The target is a dihydroneopterin aldolase/epimerase domain-containing protein from Bacteroidota.

Target sequence: MLTVSLHGIRVVAPIGMYAIEKTEPNTFETDVDVWVRTEAGSAWPFIDYAIINRIVADAFTPDKETLEELVQQIHAAIKSAFADAEKIKVCIRKLHPRLDTPAAYSQVCWEG

Starting minibinder sequence: NRAAEEFRLFIRAWAFRTLKRNPELREPEVFERFLEVFRRYSLLWGDRKGLSEEEAEEIIDEIIEELRQ

Folding the sequences together gives this model.
Amino acid sequence: MLTVSLHGIRVVAPIGMYAIEKTEPNTFETDVDVWVRTEAGSAWPFIDYAIINRIVADAFTPDKETLEELVQQIHAAIKSAFADAEKIKVCIRKLHPRLDTPAAYSQVCWEG
Amino acid sequence: NRAAEEFRLFIRAWAFRTLKRNPELREPEVFERFLEVFRRYSLLWGDRKGLSEEEAEEIIDEIIEELRQ
Repeated sequence: MLTVSLHGIRVVAPIGMYAIEKTEPNTFETDVDVWVRTEAGSAWPFIDYAIINRIVADAFTPDKETLEELVQQIHAAIKSAFADAEKIKVCIRKLHPRLDTPAAYSQVCWEG
Repeated sequence: NRAAEEFRLFIRAWAFRTLKRNPELREPEVFERFLEVFRRYSLLWGDRKGLSEEEAEEIIDEIIEELRQ
């Protein structure tokens, strides 16, 4: 099975539940993996990284409030663009989340 | 222009909802920083929707004026 990936797609956006995030926007990183079944004698599938990049960038609009919203929307858009995909995984990391104990990121993933 | 009207409604709704949910953003120094962020990301959104910079700036300026009242 062929996997085509674009990882570390970085977007800065004022998305989140807290007021500080509206004056100091968060940095997000997105990973997308697309699995395509390949068969002997079949045409080699083409998954365009540029389409993945555009879908991810376009999803970070000001009306989004949660990573769960973002990951579900990106997954659905990727599925629509590559209807023959066997599986799609989308992970979004919020870098340097505002927690009492420092963490490099928090992450939400959607796989299906 | 349908794109311009959709853009206006979208960024206006976002700005007013954000201020309603986060009243501390109305403090003078904080409010100016919020407006800078609002303008920056609204311009990016407008560009992605195919609006000219001038058209987007005009809409953004009108909404900022409304927010200051």

Every structure and binding outcome here is computed, and none has been measured.

## Variant 1: positions 21, 25, 34 and 48

Do arginine 21 to lysine, leucine 25 to phenylalanine, phenylalanine 34 to isoleucine and arginine 48 to asparagine make the starting binder better, worse or equivalent? Far worse, by prediction, so the starting design remains the current lead.

In the lead, binder Arg21 forms a salt bridge with target Glu65, and binder Arg48 hydrogen-bonds to the backbone of target Ala57. Binder Leu25 and Phe34 rest against target Lys22, with Leu25 also reaching target Ala19. The variant cannot be placed reliably on the target, and no single substitution can take the blame.

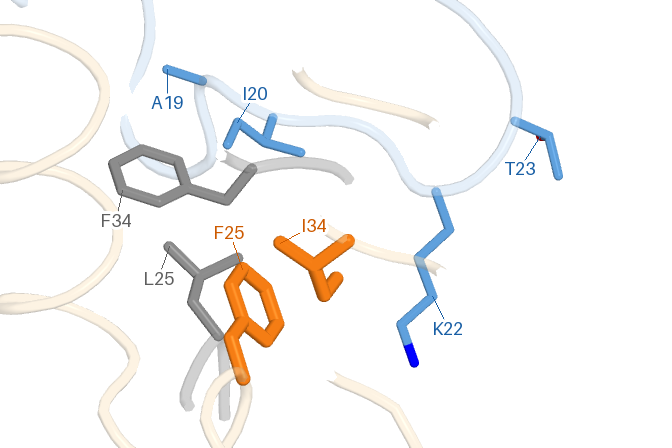
Leucine 25 to phenylalanine and phenylalanine 34 to isoleucine, with old side chains in gray, new ones in orange, and target Ala19, Ile20, Lys22 and Thr23 in blue. Only one of the repeated predictions is pictured each time, with dashes for its possible hydrogen bonds; some don't hold up in repeat predictions, and the text doesn't count them.

## Variant 2: positions 14 and 24

With tryptophan 14 to methionine and glutamate 24 to isoleucine, is the binder at least as good as the current lead? No, it is predicted to fall short.

Binder Trp14 lies against target Pro14 and Pro62 and hydrogen-bonds to the Pro62 backbone, while binder Glu24 touches target Ala19. Methionine has neither a flat ring to lay against proline nor a side-chain hydrogen-bond donor. That may explain the loss, but the variant's placement is uncertain and position 24 could contribute.

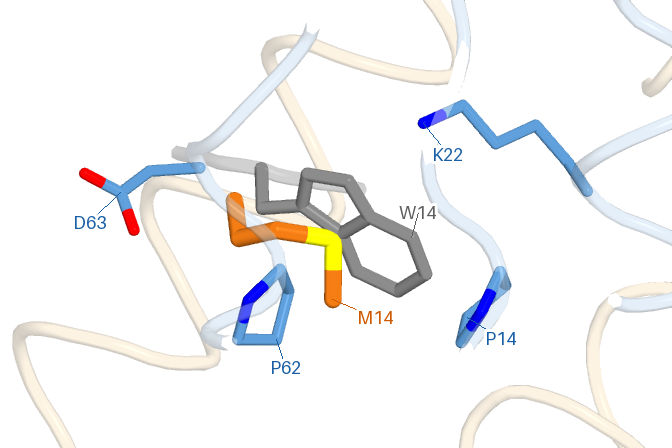
Tryptophan 14 to methionine, with target Pro14, Lys22, Pro62 and Asp63.

## Variant 3: positions 37 and 48

Do valine 37 to glutamate and arginine 48 to tyrosine bring stronger binding than the current lead's? No, predicted binding weakens greatly.

Binder Val37, on the second helix, nestles among target Pro14, Lys22, Thr23 and Pro25. A carboxylate is probably costly to bury among these largely nonpolar contacts, and replacing binder Arg48 may forfeit its hydrogen bond. No dependable bound structure emerges to check either idea.

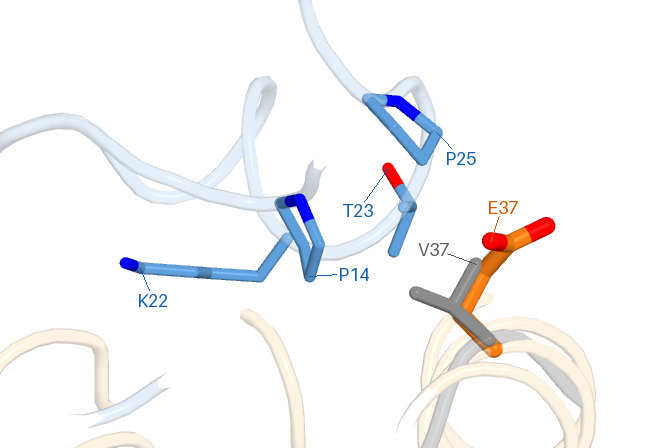
Valine 37 to glutamate, overlaid on the lead's pose, with target Pro14, Lys22, Thr23 and Pro25.

## Variant 4: positions 14 and 41

Does pairing tryptophan 14 to leucine with tyrosine 41 to isoleucine raise binding? It doesn't; it lowers predicted binding sharply.

Binder Tyr41 spreads over target Val12, Ala13, Pro14 and Pro25 and hydrogen-bonds to the Val12 backbone. It and binder Trp14 approach target Pro14 from different helices. Smaller, branched side chains plausibly cannot cover the same surface, although the variant's own contacts are unresolved.

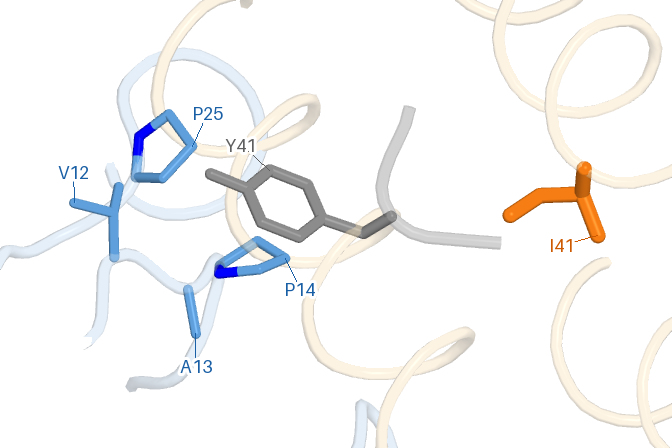
Tyrosine 41 to isoleucine, overlaid on the lead's pose, with target Val12, Ala13, Pro14 and Pro25.

## Variant 5: position 25

Is the binder better, worse or equivalent after leucine 25 to arginine? It is predicted to be far worse.

Binder Leu25 sits in the loop between the helices, against target Ala19 and Lys22. This substitution alone leaves the model without a clear binding arrangement. A likely reason is that arginine replaces a compact hydrophobic contact with a positive charge beside the target's lysine.

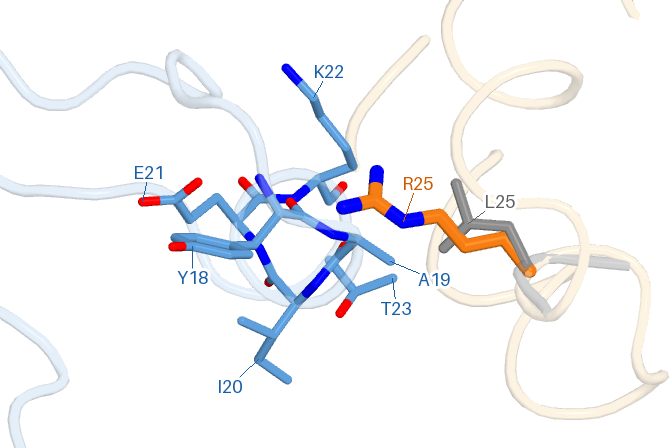
Leucine 25 to arginine, overlaid on the lead's pose, with target Tyr18 through Thr23.

## Variant 6: positions 14, 17, 37 and 48

Can a variant with tryptophan 14 to arginine, arginine 17 to tyrosine, valine 37 to aspartate and arginine 48 to methionine match the current lead? No, its predicted binding falls far short.

Binder Arg17 only grazes target Pro62 and Asp63, but the other substitutions remove the binder's Trp14 ring, nonpolar Val37 and hydrogen-bonding Arg48. The resulting complex is too uncertain to interpret. As in variant 3, an acid at position 37 is suspect, but again it does not come alone.

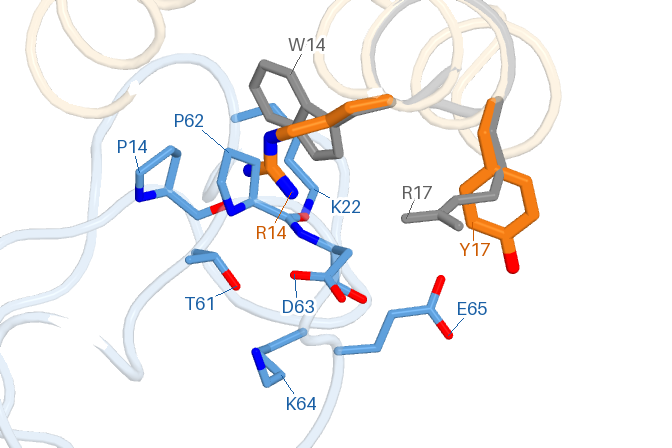
Tryptophan 14 to arginine and arginine 17 to tyrosine, overlaid on the lead's pose, with target Pro14, Lys22 and Thr61 through Glu65.

## Variant 7: position 22

Does asparagine 22 to phenylalanine give stronger binding than the current lead's? Yes, stronger binding is predicted, and this variant becomes the lead.

In the binder's loop, Asn22 touches only target Ala19. Phenylalanine keeps that contact and extends to target Met17, Tyr18 and Lys22. The large hydrophobic ring seems to cover surface that the short polar amide leaves unused.

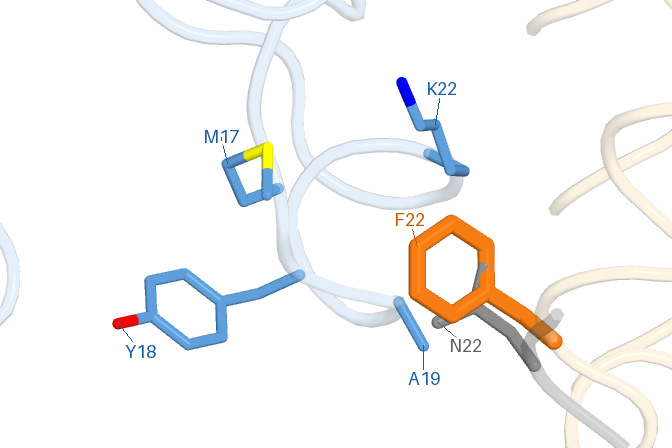
Asparagine 22 to phenylalanine, with target Met17, Tyr18, Ala19 and Lys22.

## Variant 8: positions 41 and 45

Does combining tyrosine 41 to phenylalanine with tryptophan 45 to tyrosine raise binding? It does in the prediction, and both substitutions carry forward.

Binder Phe41 still covers target Val12, Ala13, Pro14 and Pro25, but gives up the hydrogen bond to Val12. In the outgoing lead, binder Trp45 hydrogen-bonds to the backbone of target Phe60 and touches Thr61 and Pro62; Tyr45 keeps only Thr61. Binder Phe10 also loses its contact with target Thr61. These losses do not explain the gain, though they suggest that neither hydrogen bond is essential.

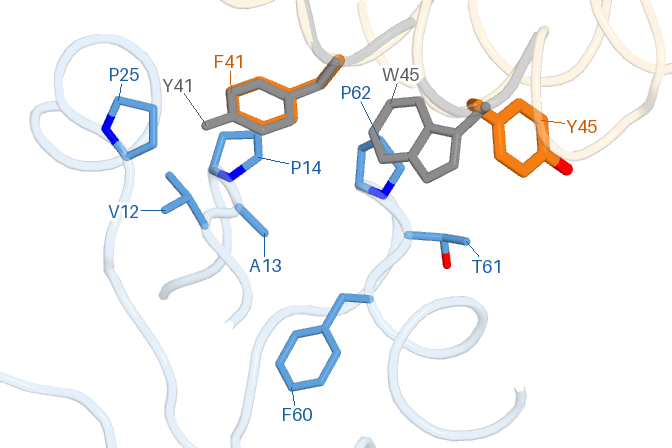
Tyrosine 41 to phenylalanine and tryptophan 45 to tyrosine, with target Val12 through Pro14, Pro25 and Phe60 through Pro62.

## Variant 9: position 18

Does threonine 18 to asparagine give a better, worse or equivalent binder? A worse one, as modelled, so the current lead keeps threonine.

Either side chain, on the binder's first helix, leans against target Lys22. The contacts offer no explanation for the drop.

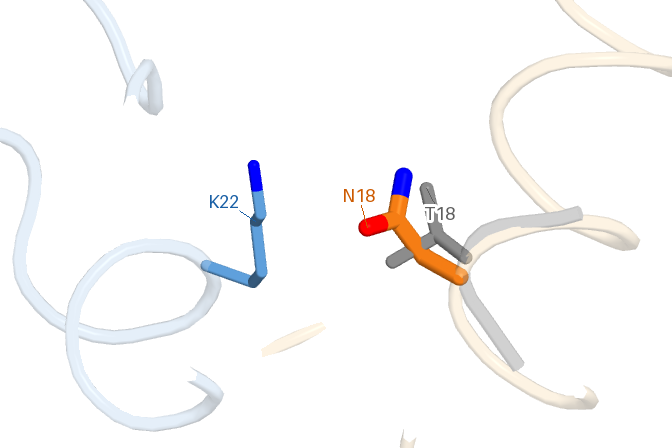
Threonine 18 to asparagine, with target Lys22.

## Variant 10: positions 10, 21, 22 and 41

Taking the current lead as the bar, do phenylalanine 10 to tyrosine, arginine 21 to phenylalanine, phenylalanine 22 to valine and phenylalanine 41 to tryptophan clear it? No, the prediction falls far below it.

The binder loses the Arg21 charge that pairs with target Glu65, along with the Phe22 ring that helps in variant 7. It also gains bulk at position 10, beside target Pro62 and Asp63, and at position 41, beside target Pro14. Any of these could matter, and the variant has no trustworthy placement to distinguish them.

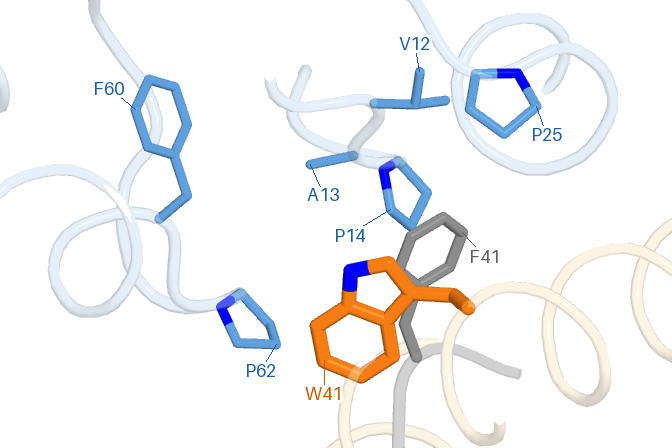
Phenylalanine 41 to tryptophan, with target Val12 through Pro14, Pro25, Phe60 and Pro62.

## Variant 11: positions 14 and 49

Do tryptophan 14 to tyrosine and lysine 49 to glutamine strengthen binding? No; predicted binding about matches the current lead, which stays in place.

Binder Tyr14 still rests on target Pro62, but lacks tryptophan's hydrogen bond there and its contact with target Pro14. Binder position 49 has no lasting contact before or after. Elsewhere, binder Arg33 gains a hydrogen bond to the backbone of target Thr23, while binder Val37 leaves target Lys22. The gain and losses may roughly cancel.

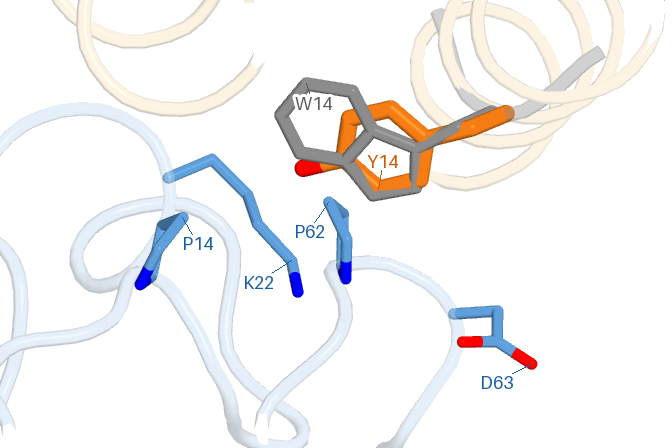
Tryptophan 14 to tyrosine, with target Pro14, Lys22, Pro62 and Asp63.

## Variant 12: position 41

Does phenylalanine 41 to glycine raise binding? It doesn't; computed binding drops steeply.

Binder Phe41 covers target Val12, Ala13, Pro14 and Pro25, whereas glycine makes no stable contact. This lone substitution points to the ring as a main anchor, although glycine may also loosen the binder's second helix.

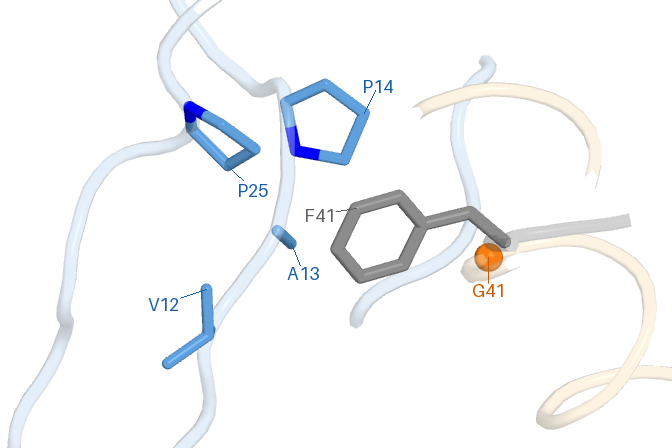
Phenylalanine 41 to glycine, with target Val12, Ala13, Pro14 and Pro25.

## Variant 13: positions 10 and 45

Is a variant with phenylalanine 10 to tyrosine and tyrosine 45 to threonine at least the equal of the current lead? No, it is expected to bind less well.

Binder Phe10 lies against target Pro62 and Asp63; Tyr10 instead touches target Thr61 and hydrogen-bonds to Asp63. Meanwhile, binder Thr45 loses the contact that Tyr45 makes with target Thr61. The new hydrogen bond may not repay the lost packing.

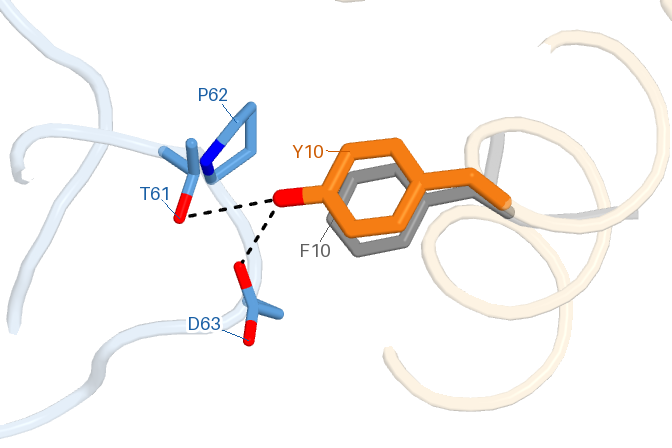
Phenylalanine 10 to tyrosine, with target Thr61, Pro62 and Asp63.

## Variant 14: positions 9, 10, 14 and 40

Do leucine 9 to arginine, phenylalanine 10 to lysine, tryptophan 14 to tyrosine and arginine 40 to alanine bring stronger binding? Yes, modelled binding strengthens, and all four join the current lead.

Binder Lys10 trades phenylalanine's packing for a salt bridge with target Asp63. Binder Tyr14 retains only the packing against target Pro62, whose backbone now accepts a hydrogen bond from binder Arg17. Binder position 9 still has no consistent contact, and Ala40 gives up arginine's faint touch on target Val12.

Binder Phe41 also changes partners, leaving target Val12, Ala13 and Pro25 and gaining Ile15 and Phe60. The charge pairing and this repacking are plausible causes, but no substitution can be credited separately.

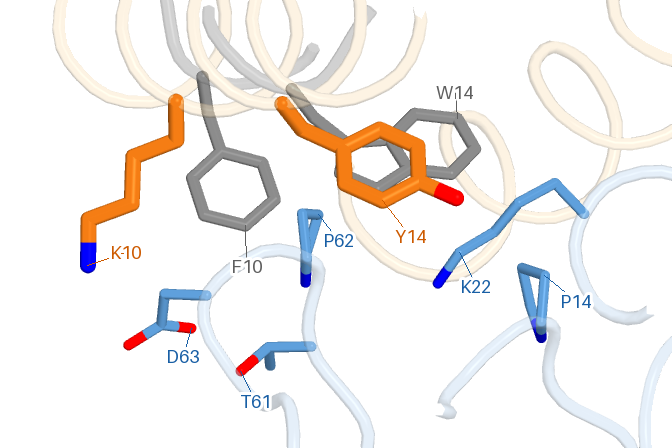
Tryptophan 14 to tyrosine and phenylalanine 10 to lysine, with target Pro14, Lys22 and Thr61 through Asp63.

## Variant 15: positions 41 and 48

Does binding rise with phenylalanine 41 to methionine and arginine 48 to asparagine? It doesn't; it is predicted to fall a long way.

Binder Phe41 now sits among target Pro14, Ile15, Phe60, Thr61 and Pro62, and binder Arg48 lies along target Ala57 and Asp58. Flexible methionine may fill the ring's place poorly, and asparagine may be too short to reach. Both remain guesses, since the variant settles into no convincing complex.

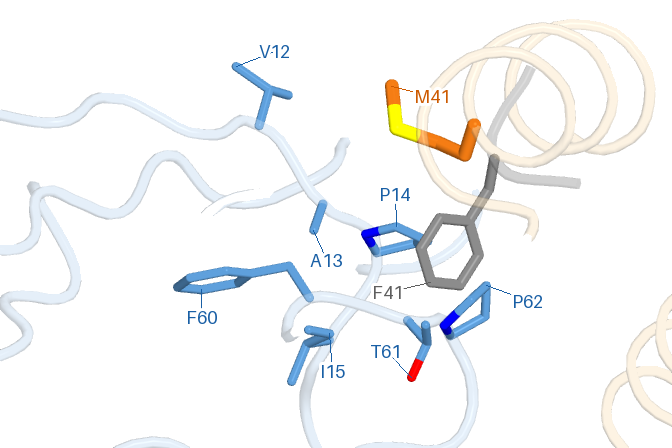
Phenylalanine 41 to methionine, with target Val12 through Ile15 and Phe60 through Pro62.

## Variant 16: positions 18 and 44

Do threonine 18 to asparagine and leucine 44 to glutamine leave the binder better, worse or equivalent? Better, by prediction, and both enter the current lead.

Binder Asn18 touches target Lys22 just as threonine does. Binder Gln44 brushes target Val12, where leucine has no persistent contact, and binder Tyr14 gains a hydrogen bond to the backbone of target Pro14. Because Asn18 alone fares worse in variant 9, the gain may reflect Gln44, the substitutions adopted in variant 14, or their interplay with Asn18.

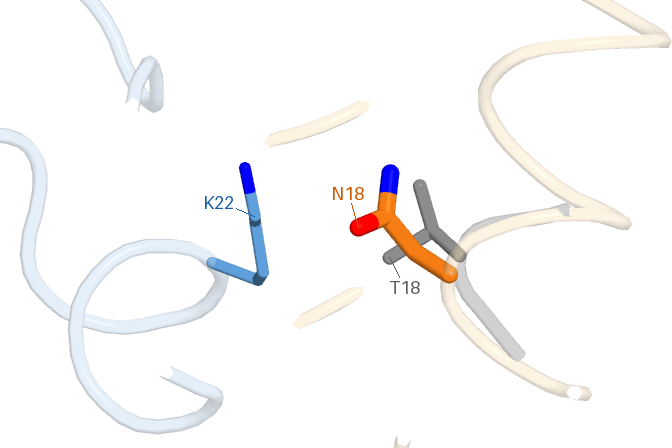
Threonine 18 to asparagine, with target Lys22.

## What the predictions favor

Variant 16 is the best design overall, with a confidently modelled interface and far better predicted binding than the start.

Its sequence: NRAAEEFRRKIRAYAFRNLKRFPELREPEVFERFLEVFRAFSLQYGDRKGLSEEEAEEIIDEIIEELRQ

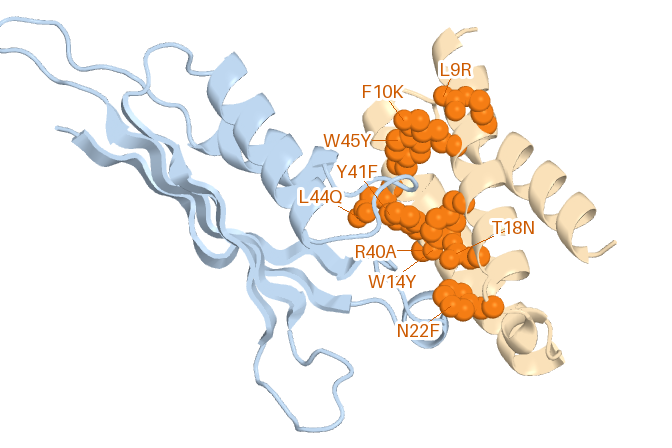
The whole final complex, with the target in pale blue, the binder in pale orange and side chains that differ from the start as orange spheres.

The predictions favor nonpolar and aromatic side chains over the target's proline-bearing loops. Binder Phe41 is central, against target Pro14, Ile15 and Phe60 through Pro62. Around it, the favored binder residues are a compact valine at 37, tyrosine at 45, and tyrosine or tryptophan at 14. At the patch around target Tyr18, Ala19 and Lys22, single substitutions support binder Phe22 and Leu25, with Phe34 packing alongside.

Positive side chains complement the target's acids: binder Lys10 pairs with target Asp63, binder Arg17 and Arg21 with target Glu65, and binder Arg48 with target Asp58. None of these pairs is tested in isolation.

The predictions most directly disfavor glycine at binder position 41 and arginine at 25, while asparagine at 18 is harmful in its only solo test. Combined substitutions also caution against acids at 37, nonaromatic residues at 14, 41 or 45, and replacing Arg21 or Arg48.